The target is a bacterial nucleotidyltransferase domain-containing protein.

Target sequence: MIVQRIVEAYVPDKIILYGSYAYGMPRPDSDFDLLILKETTEPPRDRRFAVRKAIWPLPTTIPVEPLVVTESELARRLEIGDQYFQEIVSRGRTVYDRQGLARSRRMVRSRRPRLRSRRSASQRP

Starting minibinder sequence: NIAKKLKLIIFKEYEAIYDVIKKLKGKRKDFILLQKFQNKNASKIKSGNIDGLIKVIKELKKLYKKVKKALKKQ

Here is the predicted structure of the unmutated complex.
């Protein structure tokens, strides 16, 4: 629901879930950390604001922390060895990829969601 | 229109509180307090009633001061 609302309202290129919900042990109050790839000329603070505004006032008990970068900004961070971005890319979980439409079943409302995986959570969707 | 402008003001006040909690290294209970405020006022915000929105704005301004003061003491 949160991912889909961001896709519809912000129209990003890719969303990667990272942090405790991707590879840790999330608690009910853990942050929902999202790396969002979007081509934009806005400064980073305005990007975060725009994403948070797009999902508001959706009633949620989980803080959503969007980190929005362009493709070139991500590439530069990886080139200089930024460990924060290296961890996101290597351990994060792609939850939306606009270019994955050709191989995914977009017509199933973009996600599959139901069978999930592994770790567990019963989370959803 | 007025309801949309008031909802934007509410969002900005909410974001100001969220940011001060992050900046002053607030604990999970501080974010839960903010979530409870949002849940309590969700129907007023959704309805778009002007007087209700104005009351939410006033309560958010009070919450901002309370949270900032409490976090600066720790």
């Amino acid at each position: 629901m949160i991912v889909q609302r961001i896709v519809e309202a912000y129209v990003p290129d890719k969303i990667i879930l990272y942090g405790s919900y991707a590879y840790g042990m999330p608690r009910p109050d853990s942050d929902f950390d999202l790396l969002i790839l979007k081509e934009t000329t806005e400064p980073p603070r305005d990007r975060r604001f725009a994403v948070r505004k797009a999902i508001w006032p959706l009633p949620t008990t989980i803080p959503v922390e969007p980190l929005v970068v362009t493709e070139s900004e991500l590439a530069r961070r990886l080139e200089i060895g930024d460990q924060y971005f290296q961890e996101i890319v290597s351990r994060g979980r792609t939850v939306y990829d606009r270019q994955g439409l050709a191989r995914s079943r977009r017509m199933v409302r973009s996600r599959r969601p139901r069978l999930r995986s592994r770790r567990s959570a019963s989370q959803r969707p | 229109n007025i309801a949309k402008k008031l909802k934007l003001i509410i969002f900005k006040e909410y974001e100001a509180i969220y940011d001060v909690i992050k900046k002053l290294k607030g604990k999970r209970k501080d974010f839960i307090l903010l979530q409870k405020f949002q849940n309590k006022n969700a129907s007023k915000i959704k309805s778009g009633n002007i007087d209700g929105l104005i009351k939410v704005i006033k309560e958010l301004k009070k919450l901002y001061k309370k949270v900032k003061k409490a976090l600066k003491k720790q």

All structures and binding outcomes here are computed predictions, not measurements.

## Mutant 1: positions 11, 12 and 22

What would you expect from applying F11L, K12S and K22T to the starting binder, our first reference? Expect much weaker binding. In the binder's first helix, F11 nestles against target F49, R52, K53 and W56, K12 leans on F49, and K22 forms salt bridges with target D31 and E65. The mutant cannot be docked reliably, perhaps because it gives up both bulk and charge.

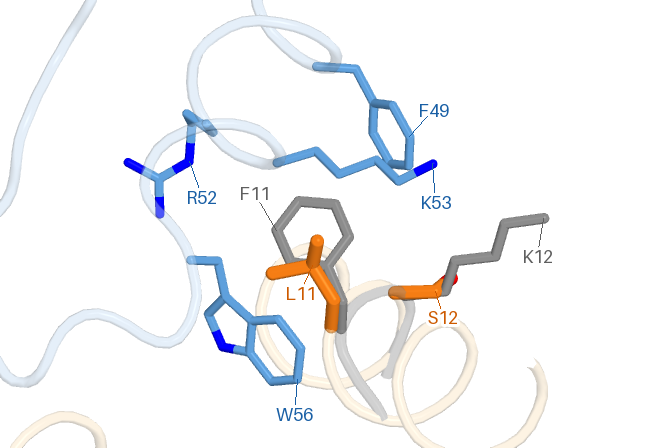
F11L and K12S are overlaid on the reference pose near F49, R52, K53 and W56, with old side chains gray, new ones orange and target residues blue. In every panel, a dashed line is a polar contact in that particular model; the text follows the consensus of the predictions, so the two can differ.

## Mutant 2: positions 11, 12 and 28

Do F11L, K12V and R28N help or harm? They harm predicted binding severely. Binder R28, in the second helix, has no lasting contact to lose, and the mutant's placement is uncertain. Suspicion falls on the two shortened side chains beside target F49, though neither mutation is isolated.

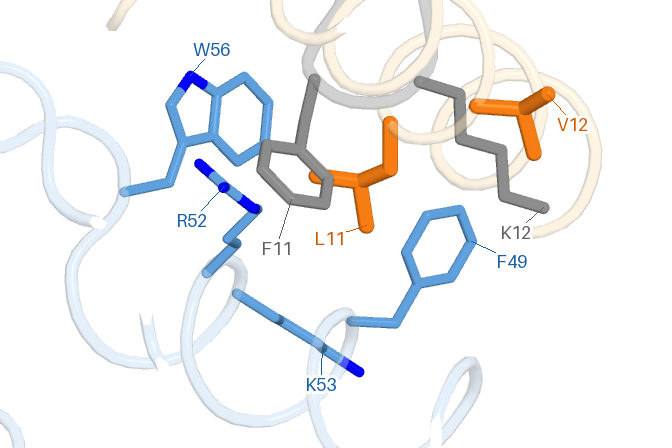
F11L and K12V are shown beside target F49, R52, K53 and W56.

## Mutant 3: positions 14, 15 and 38

Do Y14I, E15V and Q38N compromise binding relative to the reference? Yes, the prediction is weaker. Binder Y14 only grazes target R52 and W56, but E15 forms a salt bridge with R52 and Q38 hydrogen-bonds to the target's L58 backbone. Valine cannot pair with a charge and asparagine has less reach, although no dependable pose emerges to confirm either explanation.

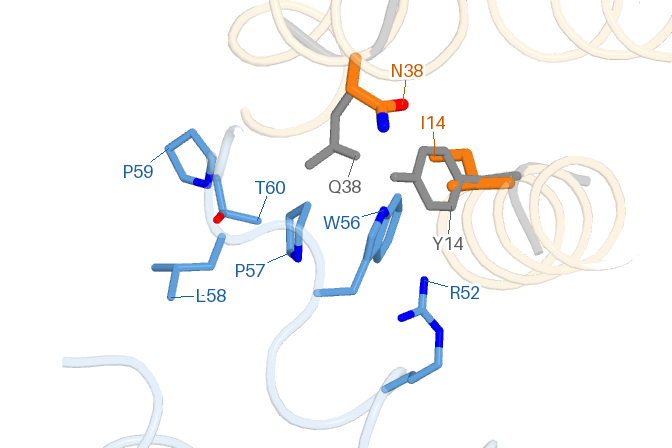
Q38N and Y14I are overlaid on the reference pose near target R52, W56 and L58.

## Mutant 4: positions 11, 12 and 18

What should happen with F11L, K12R and Y18E? Expect a large loss of binding, with no trustworthy pose. Binder Y18 ordinarily rests against target R52 and P63 and hydrogen-bonds to E65. Arginine preserves the charge at binder position 12, so removing two aromatic rings seems the likelier cause.

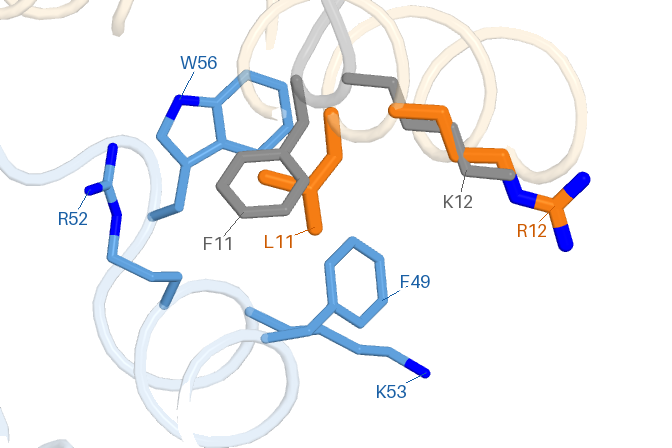
F11L and K12R are shown with target F49, R52, K53 and W56.

## Mutant 5: positions 10, 11 and 18

Are I10T, F11R and Y18W helpful or harmful? Very harmful, by prediction. Binder I10 and F11 both offer nonpolar surface to target W56. Threonine offers less, arginine brings positive charge toward target R52 and K53, and tryptophan lacks Y18's hydroxyl. With the binding geometry unresolved, any of these could contribute.

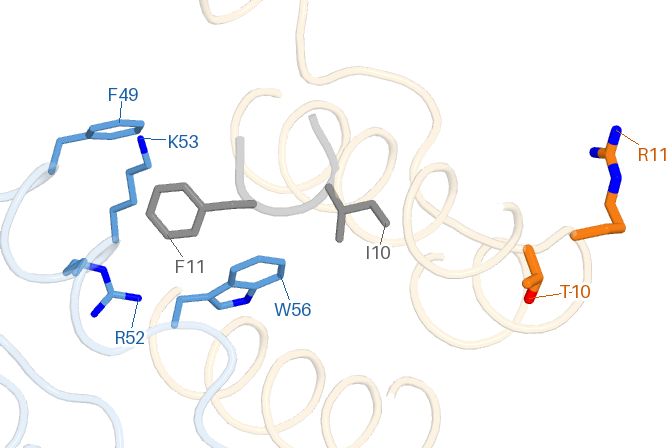
F11R and I10T are overlaid on the reference pose beside target F49, R52, K53 and W56.

## Mutant 6: positions 18 and 35

Do Y18Q and Q35M compromise binding? Yes, modelled binding falls. Y18Q removes the ring lying against target R52 and P63, while Q35M replaces a polar neighbor of target T61 with a nonpolar one. The model finds no convincing arrangement, so their effects cannot be separated.

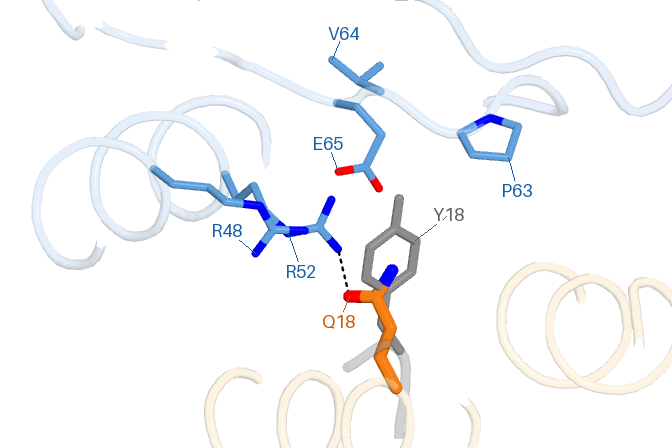
Y18Q is shown near target R48, R52, P63 and E65.

## Mutant 7: position 18

What would you expect from Y18E alone? Expect weaker binding, again without a clear pose. Glutamate could attract target R52, but it cannot cover P63 as tyrosine does, and it may repel target E65. In this background, the ring appears to be worth more than the charge.

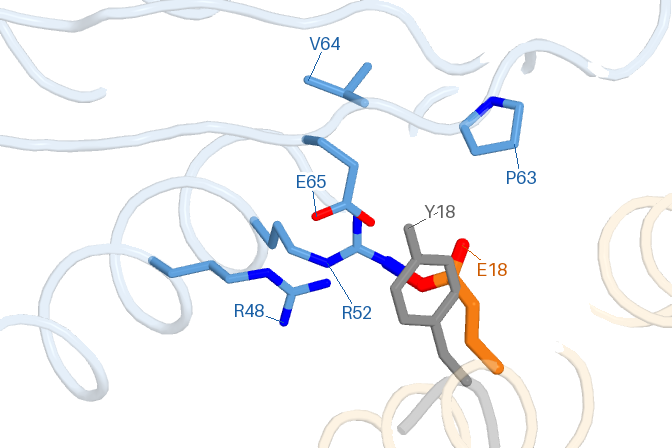
Y18E is shown among target R48, R52, P63 and E65.

## Mutant 8: positions 27 and 38

Do K27R and Q38K help or harm? They help predicted binding. Binder K27 has no persistent partner, whereas R27 forms a salt bridge with target D31 and hydrogen-bonds to the D29 backbone. K38 keeps glutamine's bond to the target's L58 backbone, adds one to the W56 backbone and lies against W56.

Elsewhere, binder Q35 gains contact with target T60, while binder I45 draws back from W56. Both long, basic side chains plausibly contribute, and this mutant becomes the reference.

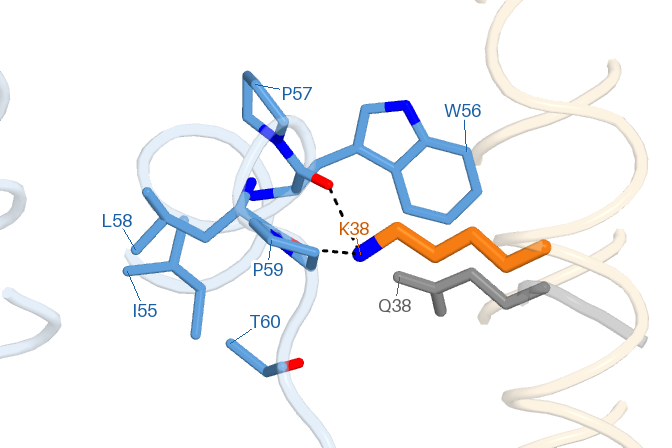
Q38K is shown beside target W56, P57 and L58.

## Mutant 9: position 15

Does E15F compromise binding relative to the new reference? Yes, computed binding weakens. The ring meets target R52 and W56, but glutamate's salt bridge with R52 disappears. Although binder D19 picks up R52, binder Y18 loses its hydrogen bond to target E65 and Q35 leaves target T60. The added packing apparently does not cover these losses.

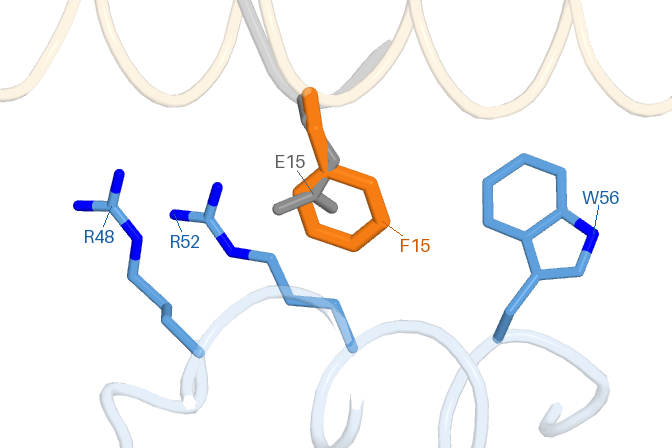
E15F is shown with target R48, R52 and W56.

## Mutant 10: position 22

What is the likely effect of K22Y? Expect weaker binding. Binder K22 pairs with target D31 and E65, whereas neutral tyrosine merely brushes E65. Binder Y18 and F31 also lose contact with target P63, and binder R28 with target P28. This acidic patch seems to need a positive partner.

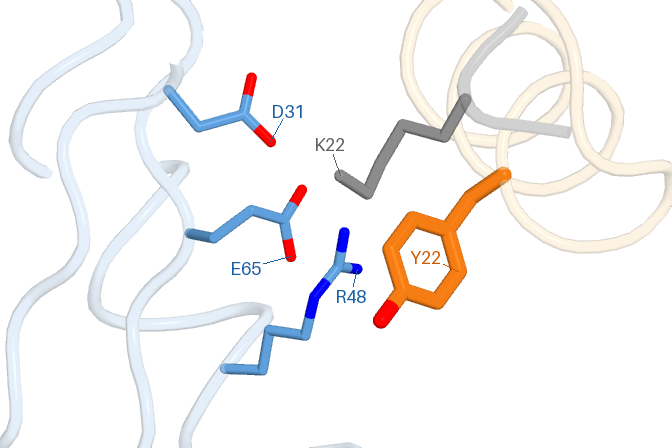
K22Y is shown near target D31, R48 and E65.

## Mutant 11: positions 11 and 24

Do F11L and L24I help or harm? They greatly harm predicted binding. Leucine still reaches target F49, K53 and W56 but misses R52, and new contacts from binder L8 to F49 and I45 to W56 do not compensate. Binder position 24, in a loop, stays clear of the target. Every mutant carrying F11L so far fares badly, suggesting that the broad ring matters, though the mutation is never alone.

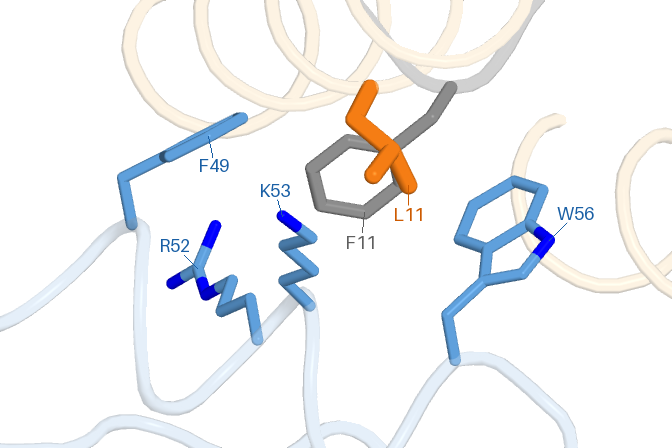
F11L is shown against target F49, R52, K53 and W56.

## Mutant 12: positions 15, 18 and 67

Do E15F, Y18E and V67Y compromise binding? No, they bring a large predicted improvement. Binder F15 now lies against target F49, R52, K53 and W56, with a backbone hydrogen bond to R52. Binder E18 gives up tyrosine's contacts with target P63, V64 and E65, but joins binder D19 in salt bridges to R52. Binder L8 reaches F49, while F11 leaves R52 and Q35 leaves target T60 and T61.

E15F and Y18E each lose separately, so they may cooperate: moving the acid one helical turn could preserve the pairing with R52 while freeing position 15 for a ring. Position 67, in the binder's third helix, stays off the interface, but an indirect effect remains possible. All three mutations pass into the new reference.

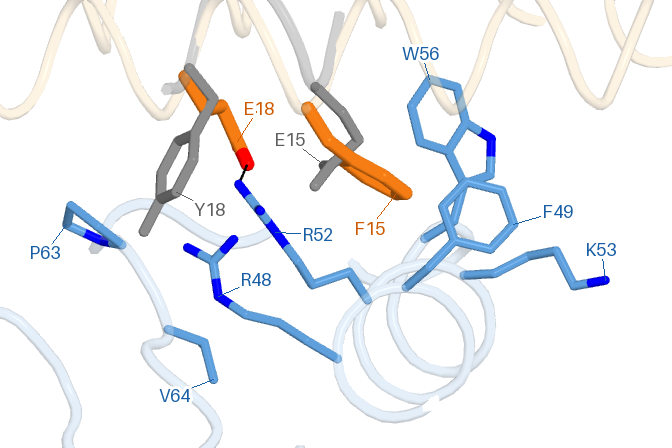
E15F and Y18E are shown with target F49, R52, K53, W56 and P63.

## Mutant 13: position 8

What would you expect from L8V? Expect roughly unchanged binding. The shorter side chain only skims target F49, where leucine sits snugly, while binder I45 regains contact with target W56. Close packing at position 8 seems dispensable, and the reference keeps leucine.

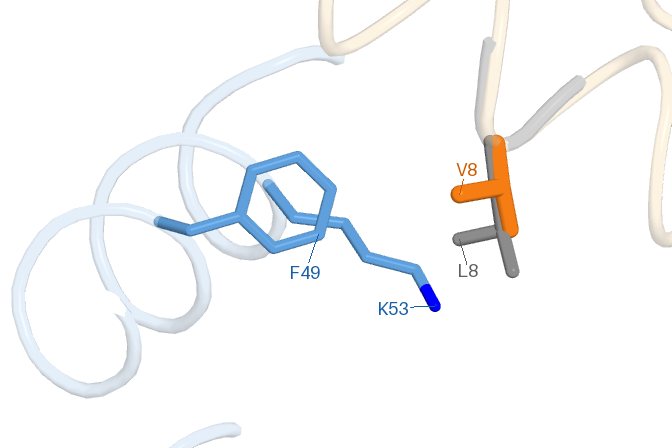
L8V is shown beside target F49 and K53.

## Mutant 14: position 45

Does I45E help or harm? It harms modelled binding badly. Both side chains make only glancing contact with target W56, so the contacts do not explain the result. A charge here may be costly to shield from water, or may disturb the binder's own packing.

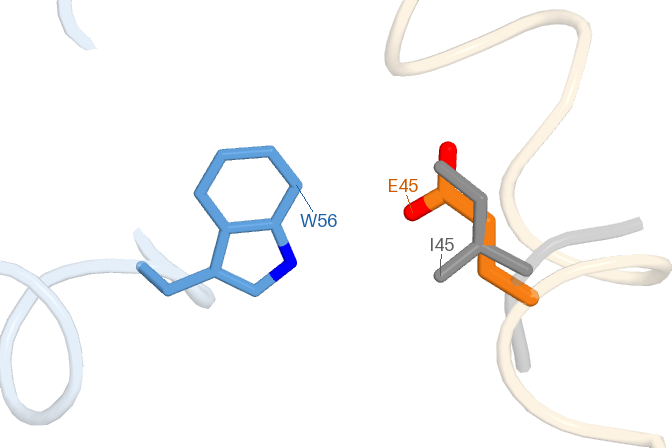
I45E is shown near target W56.

## Mutant 15: positions 18, 27 and 38

Do E18Y, R27K and K38V compromise binding? Yes, the predicted loss is large. Binder Y18 returns to target P63 and V64 but forfeits the salt bridge with R52. Binder K27 still pairs with target D31 but drops the D29 backbone bond. Binder V38 touches target W56, yet its side chain cannot hydrogen-bond to the W56 and L58 backbones.

Binder F15 also loses target F49, K53 and its hydrogen bond to R52. Gains at binder I10, F11 and R28 apparently fall short, and no single mutation can be blamed.

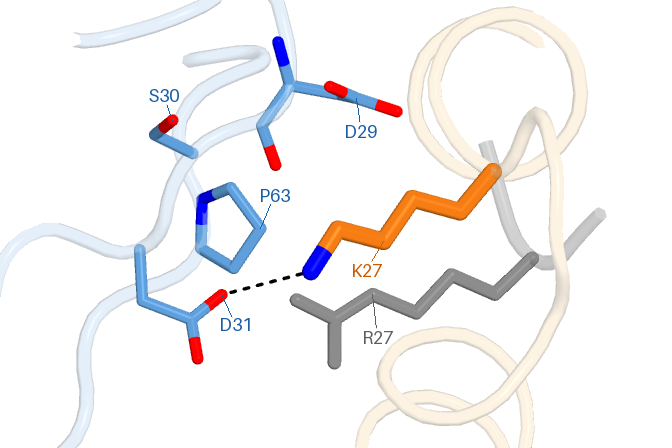
R27K is shown beside target D29, S30 and D31.

## Mutant 16: position 39

What should N39Q do? Expect stronger binding. Binder N39, in the second helix, has no regular partner, while the longer glutamine just reaches target P59. So light a touch hardly explains the gain, though glutamine's greater preference for helices may contribute. This mutant becomes the reference.

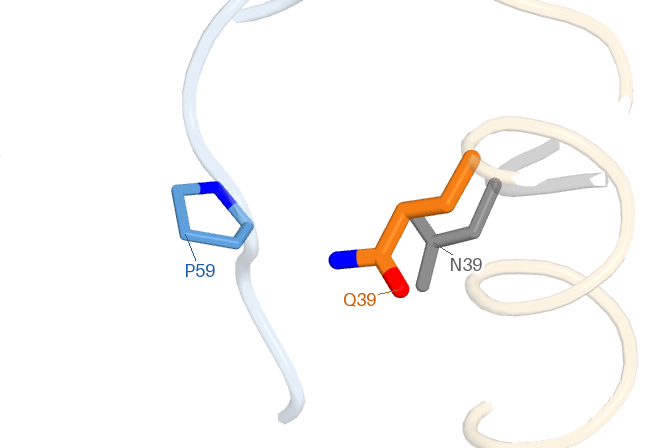
N39Q is shown next to target P59.

## Mutant 17: position 15

Does F15R help or harm? It harms predicted binding severely, leaving no credible pose. Binder F15 fits among target F49, W56, R52 and K53. Arginine probably sacrifices that fit while bringing positive charge to an already basic surface.

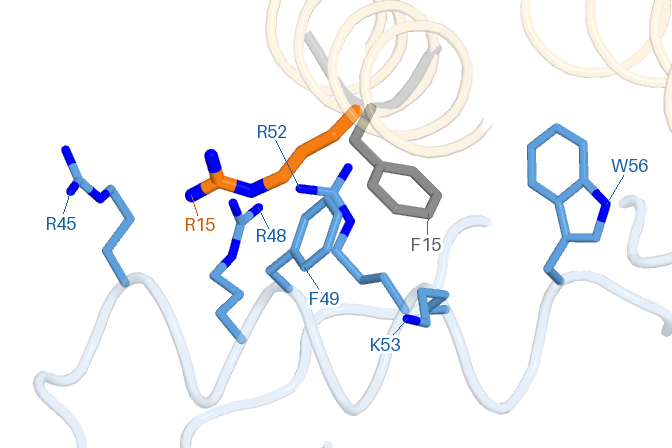
F15R is overlaid on the reference pose near target F49, R52, K53 and W56.

## What the predictions favor

The best design is mutant 16, carrying E15F, Y18E, K27R, Q38K, N39Q and V67Y. Its interface is modelled with confidence, and it is predicted to bind far better than the starting design.

Final sequence: NIAKKLKLIIFKEYFAIEDVIKKLKGRRKDFILLQKFKQKNASKIKSGNIDGLIKVIKELKKLYKKYKKALKKQ

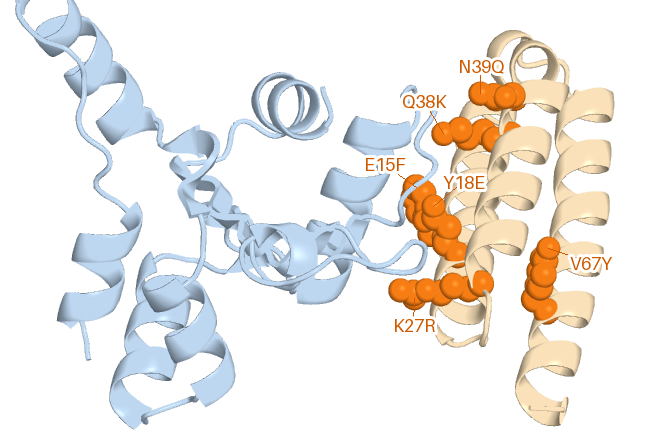
The final complex shows the target in pale blue, the binder in pale orange and the mutated side chains as orange spheres.

Against the target helix bearing F49, R52, K53 and W56, the predictions favor aromatic rings at binder positions 11 and 15, with acids at 18 and 19 to meet target R52 and R48. The ring at 15 and the acid at 18 appear to work as a pair, so introducing only one is disfavored.

Around this center, they favor long, basic side chains on the binder: K22 for target E65, R27 for target D29 and D31, and K38 for the target backbone at W56 and L58. Glutamine is preferred to asparagine at binder position 39, and position 8 accepts leucine or valine.

The changes to avoid, on these predictions, are shrinking binder F11, placing arginine at 11 or 15, exchanging K22 for tyrosine and putting an acid at 45.